Engineer: What surface does this 80-residue minibinder cover on its target, a bacterial GMT-like wHTH domain-containing protein?

Target: MAYNLYGIIFGSKHPFGVDKFLRIAWKKNELNGEANFDIDKDRFKHSNQLVLFPWMRNLTKIEKFEKELSEFLLEKDRANKEVYDFTLEHGHIPRHAHIVVKKLKIENKIIYSGRCCISYDKCYNHNNKEIKIFRRVV

Starting binder: GDEAARFPGPGRPLSPREAAREFASQVRRLFSLSPSARIRVFAVRLRDRLHLLAIVRDPDGSLRYFFVILSPDGRPVPEN

A model of the two together, with the target as the first chain:
Amino acid sequence: MAYNLYGIIFGSKHPFGVDKFLRIAWKKNELNGEANFDIDKDRFKHSNQLVLFPWMRNLTKIEKFEKELSEFLLEKDRANKEVYDFTLEHGHIPRHAHIVVKKLKIENKIIYSGRCCISYDKCYNHNNKEIKIFRRVV
Amino acid sequence: GDEAARFPGPGRPLSPREAAREFASQVRRLFSLSPSARIRVFAVRLRDRLHLLAIVRDPDGSLRYFFVILSPDGRPVPEN
């Protein structure tokens, strides 16, 4: 299927639309968002390879993300908003981040109390914002 | 702050991959992105339309998000 690129580009600094977009993309293919492209000059070609084996590639994407997020959390103390932004920027959804944060807490590698607060509501909604600091165990 | 820009297309149909690449190029041009800004483009097909999301990380670490919706017949669609 081919498309013409006409229309209005809408820009925002608020991630609400991104959060919704990514949830739909991951839900539409429970192992793979349809036609996910990581486009920068060095990474454009990798997106084509992911189409060939989508369900296998989704498992690899999630495992790679889990490793990258774990490294991000163990590098220094991180706020929930930083983790939320990191997650969306990498094309992942908060549920994928929750798994990593909870695992690191169970393994005694990070410390935080209560809920992890990695969500649009807790990071960007003025009425419900919270600051949660994930402290690494040194 | 929200922002919007209109652009002419290439005048021919594009595949999803070509559309994603052109979208990234237009975002760089229309919003004057730094050459060192990093762009990731994500695509999902919904109701016969291609939804494109660009996530831009500027050199100062800030994030911006851009959206466009393309129809299969090349017509623009209303902004959501």

Analyst: It covers the target's N-terminal strand, roughly L5 to S12, the helix face from P15 to K28, the loop around F37 and I39, and a patch near E89 and H90. The binder pairs backbone with that strand and lays its own sheet against the helix. All structures and binding outcomes here are computational estimates, and none has been measured.

Engineer: What does P8R do in the binder's first strand?

Analyst: It is predicted to be helpful and becomes the best design so far. Proline only grazes target L5 and Y6, and arginine only grazes L5, so direct contact explains little. Replacing proline may let the strand settle better, and neighboring binder R6 gains contact with target I8.

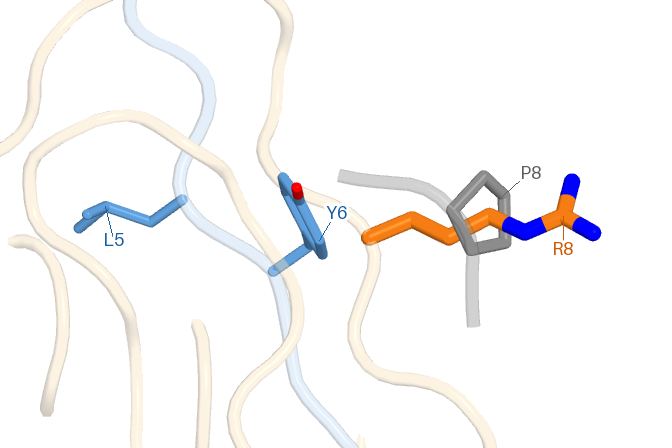
P8R near target L5 and Y6, with the old side chain gray, the new one orange and target residues blue. Here and below, any dashes link polar atoms that lie close in one sampled model; the text follows the consensus of the predictions, so the two can differ.

Engineer: With R8 in place, what about F42N in the second strand?

Analyst: That is computed to be strongly unfavorable and is dropped. Phenylalanine rests against target F21 and G91. Asparagine reaches F21, L22 and N36 but loses G91, and a small polar amide is probably a poor substitute for a ring on this partly hydrophobic surface.

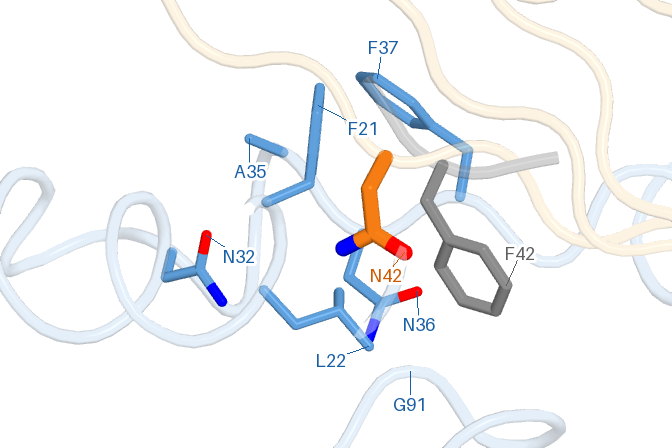
F42N with target F21, L22, N36 and G91.

Engineer: And V41Y, next door?

Analyst: It is expected to hurt, so valine stays. Both side chains contact target I39, so the larger ring finds no new partner. Binder R45 loses its backbone hydrogen bond to target K28, which may reflect the strand shifting to fit the extra bulk.

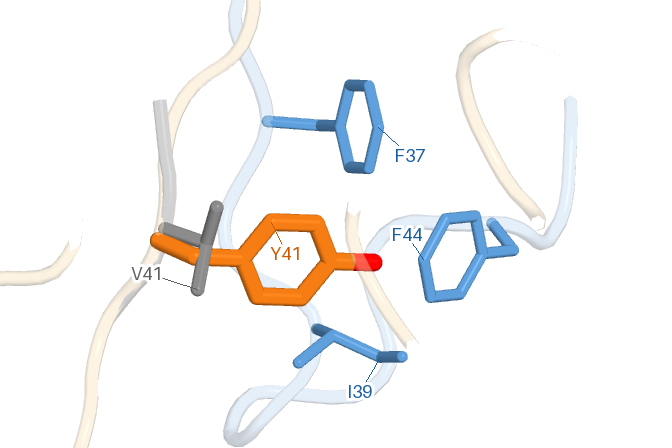
V41Y with target F37, I39 and F44.

Engineer: How does R57N+F67Y fare?

Analyst: This candidate is expected to be a much weaker binder and is set aside. In the third strand, asparagine trades arginine's salt bridge with target E89 for a hydrogen bond. In the fourth, tyrosine keeps the backbone bond to target F10 but loses phenylalanine's packing against G17, V18 and F21. Either mutation, or both, could be responsible.

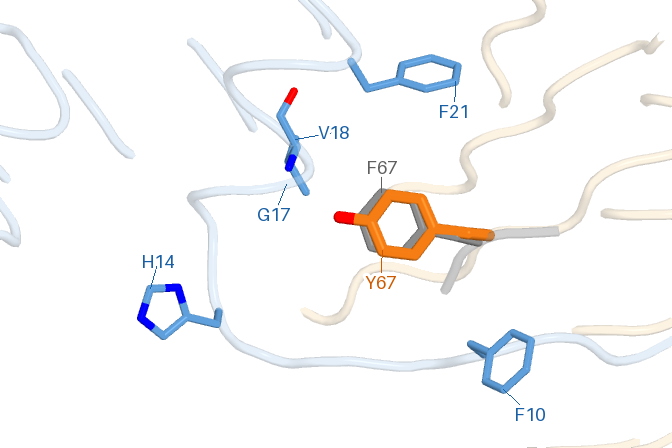
F67Y with target F10, G17, V18 and F21.

Engineer: What happens with V44H in the second strand?

Analyst: The calculation disfavors it, and valine remains. Valine sits against F21, A25 and K28 on the target helix. Histidine adds I24 but gives up K28, and its polar ring may suit this largely nonpolar patch less well.

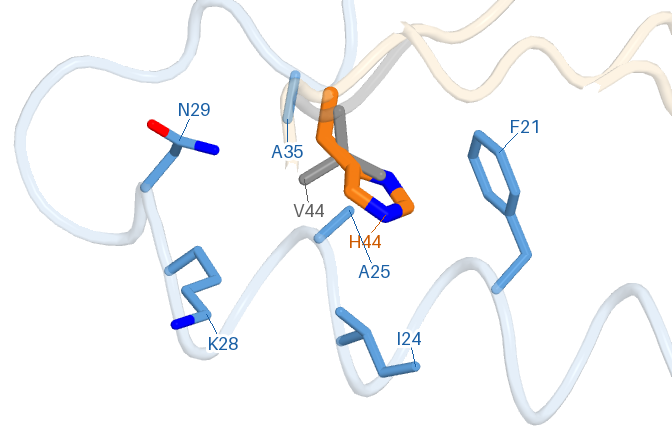
V44H with target F21, I24, A25 and K28.

Engineer: What about A20D in the binder's helix?

Analyst: It is predicted to be harmless but brings no gain, so it is not kept. Alanine's contact with target I39 gives way to aspartate brushing N32 and G33. A new backbone bond between binder A43 and target N32 may help offset the loss.

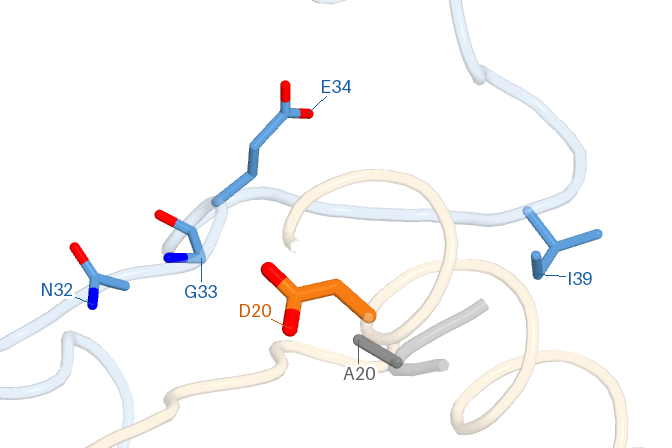
A20D with target N32, G33 and I39.

Engineer: And V44S?

Analyst: That is predicted to be very harmful and is discarded. Serine makes only faint contact with target F21, A25 and L31, and binder R45 loses its backbone bond to target K28. A small polar side chain probably leaves the helix face poorly covered.

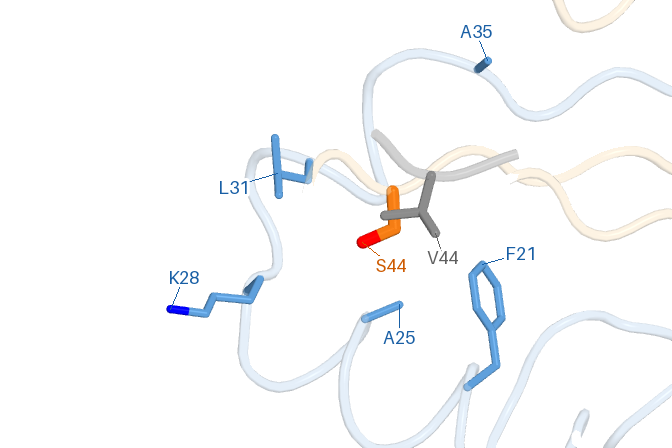
V44S with target F21, A25, K28 and L31.

Engineer: What comes of Y65E+V68A in the fourth strand?

Analyst: The pair is strongly disfavored by the calculation and is not carried forward. Tyrosine lies along target K13, H14, P15 and V18. Glutamate keeps most of those neighbors and hydrogen-bonds to the backbone of G17 and V18, but loses K13. Alanine gives up valine's packing against target G7 and I9. Lost nonpolar surface is a plausible cause, though the mutations cannot be judged separately.

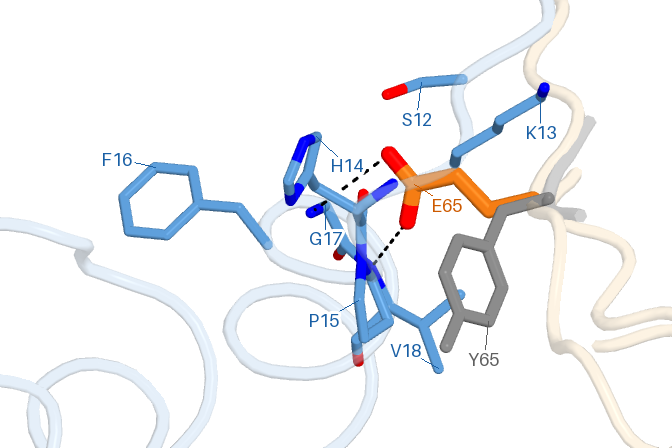
Y65E with target S12, K13, H14, P15, G17 and V18.

Engineer: How about V44Y?

Analyst: It is computed to be favorable, making P8R+V44Y the best design so far. Tyrosine keeps valine's contacts with target F21, A25 and K28 and adds I24. Histidine also reaches I24 but loses K28, and serine hardly engages, so the patch seems to reward a large, mostly nonpolar side chain that spans it. Binder S71 and D73 also gain backbone bonds to target Y6 and N4.

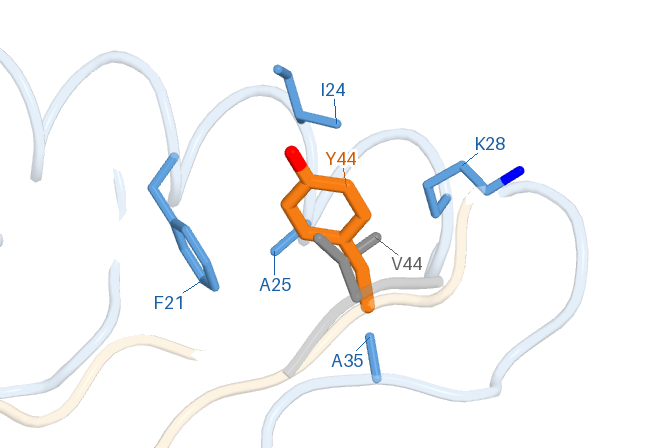
V44Y with target F21, I24, A25 and K28.

Engineer: On that design, what does R17E do in the helix?

Analyst: The charge reversal is computed to be neutral, and arginine stays. Glutamate still contacts target F37 but loses the salt bridge to D42. That bridge may matter little, or a new one between binder R28 and target D40 may compensate.

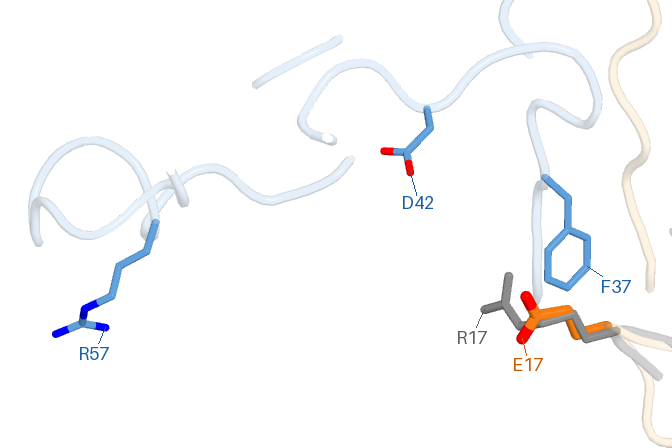
R17E with target F37 and D42.

Engineer: And R64S in the fourth strand?

Analyst: It is expected neither to help nor to hurt, so it is left out. Arginine leans against target K13, whereas serine hydrogen-bonds to it. Either arrangement seems adequate here.

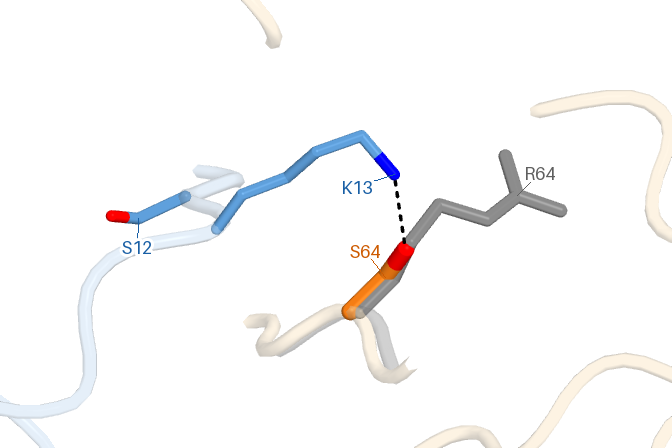
R64S with target S12 and K13.

Engineer: What about R21D in the helix?

Analyst: The calculation is indifferent to it, and it is not adopted. Arginine touches target I39, while the shorter aspartate scarcely reaches it. That contact apparently contributes little.

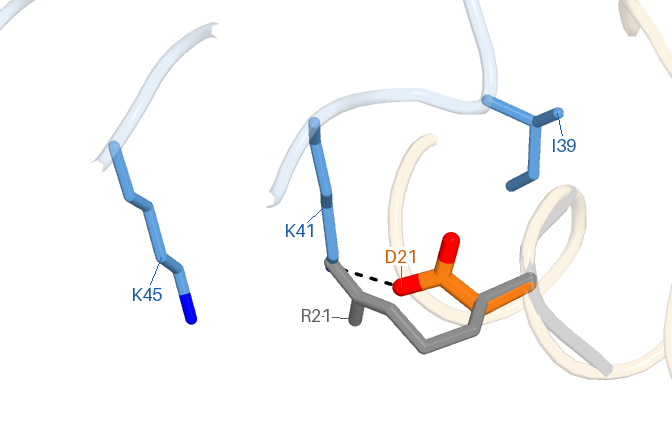
R21D with target I39, K41 and K45.

Engineer: How does R6V+L46E turn out?

Analyst: It is expected to be a stronger binder, and both mutations join the best design so far. In the first strand, valine loses arginine's contact with target I8 and only skims G7. In the second, leucine and glutamate alike sit at the fringe of target K28. Valine's preference for strands or glutamate's attraction to lysine could contribute, but the contacts do not explain the gain, and neither mutation is tested alone.

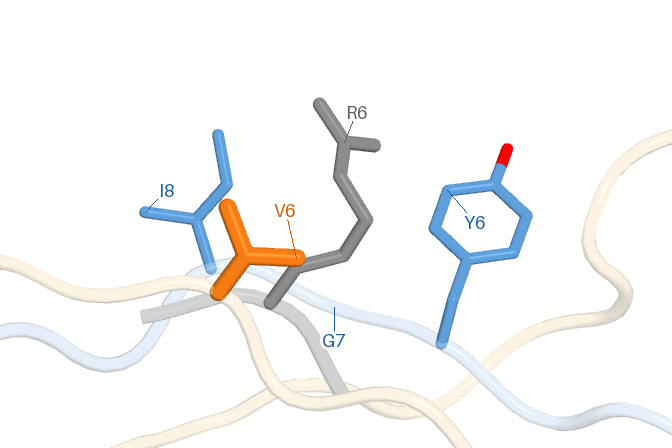
R6V with target Y6, G7 and I8.

Engineer: From there, what does F42Y do?

Analyst: It is predicted to be harmless, with no real advantage, so phenylalanine stays. In this design, phenylalanine contacts target H90 and G91. Tyrosine adds L22 and N36 and hydrogen-bonds to the backbone of E89, H90 and G91. Given the asparagine result, the ring seems to be what counts, and the hydroxyl's bonds may only repay the cost of shedding water.

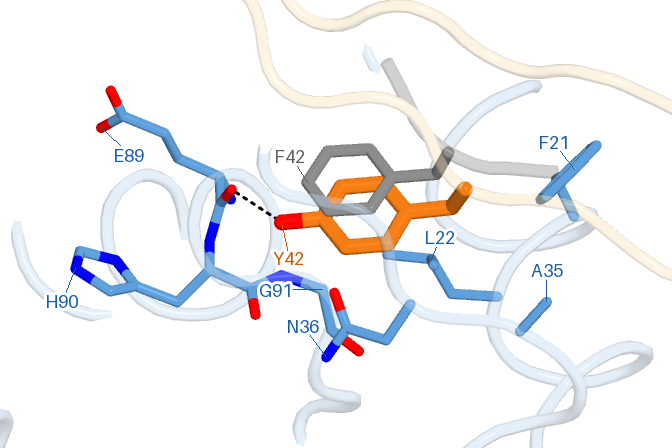
F42Y with target L22, N36, E89, H90 and G91.

Engineer: And F67G?

Analyst: That is computed to be unfavorable and is dropped. The backbone bond to target F10 survives, but contact with G17, V18 and F21 disappears, as it does with tyrosine in R57N+F67Y. This suggests that phenylalanine's fit against the helix matters, though glycine may also loosen the strand.

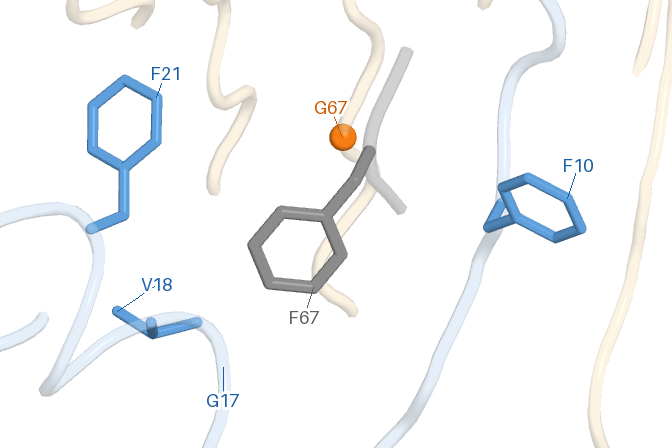
F67G with target F10, G17, V18 and F21.

Engineer: What about F42Y+E79L?

Analyst: The pair is neither favored nor disfavored by the calculation and is not kept. Tyrosine makes the same extra contacts as before. In the binder's tail, glutamate is just within reach of target M1, and leucine has no lasting partner.

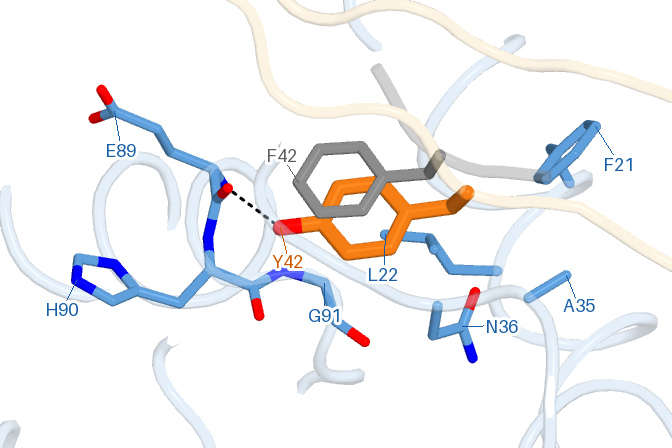
F42Y with target L22, N36, E89, H90 and G91, in the candidate that also carries E79L.

Engineer: And D2F, at the other end?

Analyst: It is expected to make little difference, so aspartate stays. Aspartate only brushes target G11 and S12, and phenylalanine finds no steady contact. A ring presumably offers little without a surface to rest on.

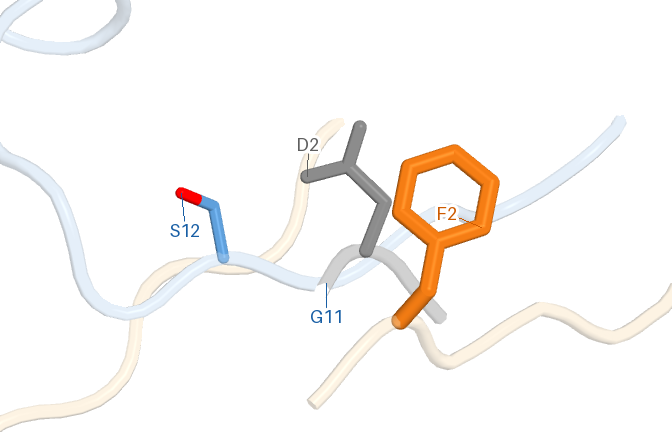
D2F near target G11 and S12.

Engineer: What does E79L do alone?

Analyst: It is computed to be neutral and is left out. The faint contact with target M1 disappears, and leucine makes no stable replacement, consistent with this position lying outside the main interface.

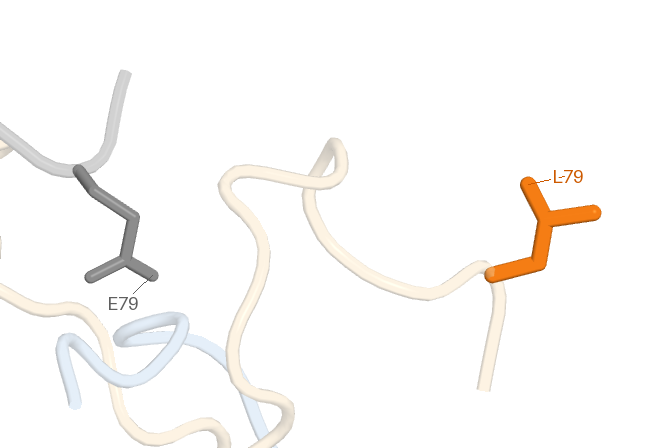
E79L with the old binder laid onto the new pose and no target residue close enough to draw.

Engineer: Which design is best overall?

Analyst: The one carrying R6V+P8R+V44Y+L46E. It is predicted to be a much stronger binder than the start, and its modelled interface is confident.

Final binder: GDEAAVFRGPGRPLSPREAAREFASQVRRLFSLSPSARIRVFAYRERDRLHLLAIVRDPDGSLRYFFVILSPDGRPVPEN

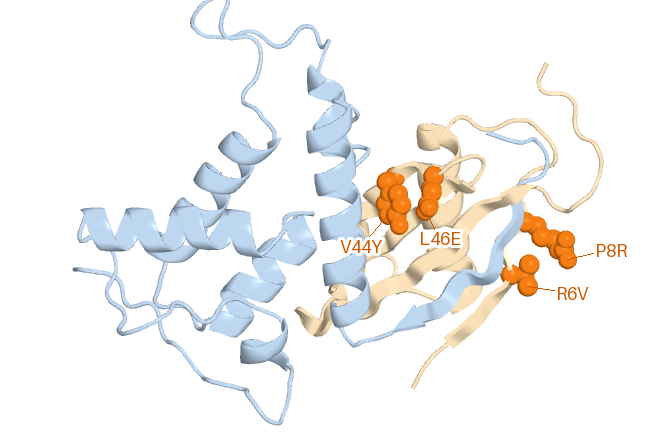
The final complex, with the target pale blue, the binder pale orange and side chains that differ from the start as orange spheres.

Engineer: So what does this target want from a binder?

Analyst: The predictions favor backbone pairing along the target's N-terminal strand, with binder F7, F23, F31, F66 and V68 gathered around target I9. They also favor broad, mostly nonpolar cover of the target helix: tyrosine at binder position 44 across F21, I24, A25 and K28, and phenylalanine at 67 against G17, V18 and F21. Binder position 42 does best with an aromatic ring beside target H90 and G91, and position 8 prefers arginine to proline.

Binder Y65, V68 and the R57 salt bridge to target E89 look worth keeping, and V6 and E46 worth including, though all that evidence comes from paired mutations. The predictions disfavor small polar residues at binder positions 42 and 44, histidine at 44, tyrosine at 41 and glycine at 67. Positions 2, 17, 20, 21, 64 and 79 tolerate the substitutions tried, with no predicted gain.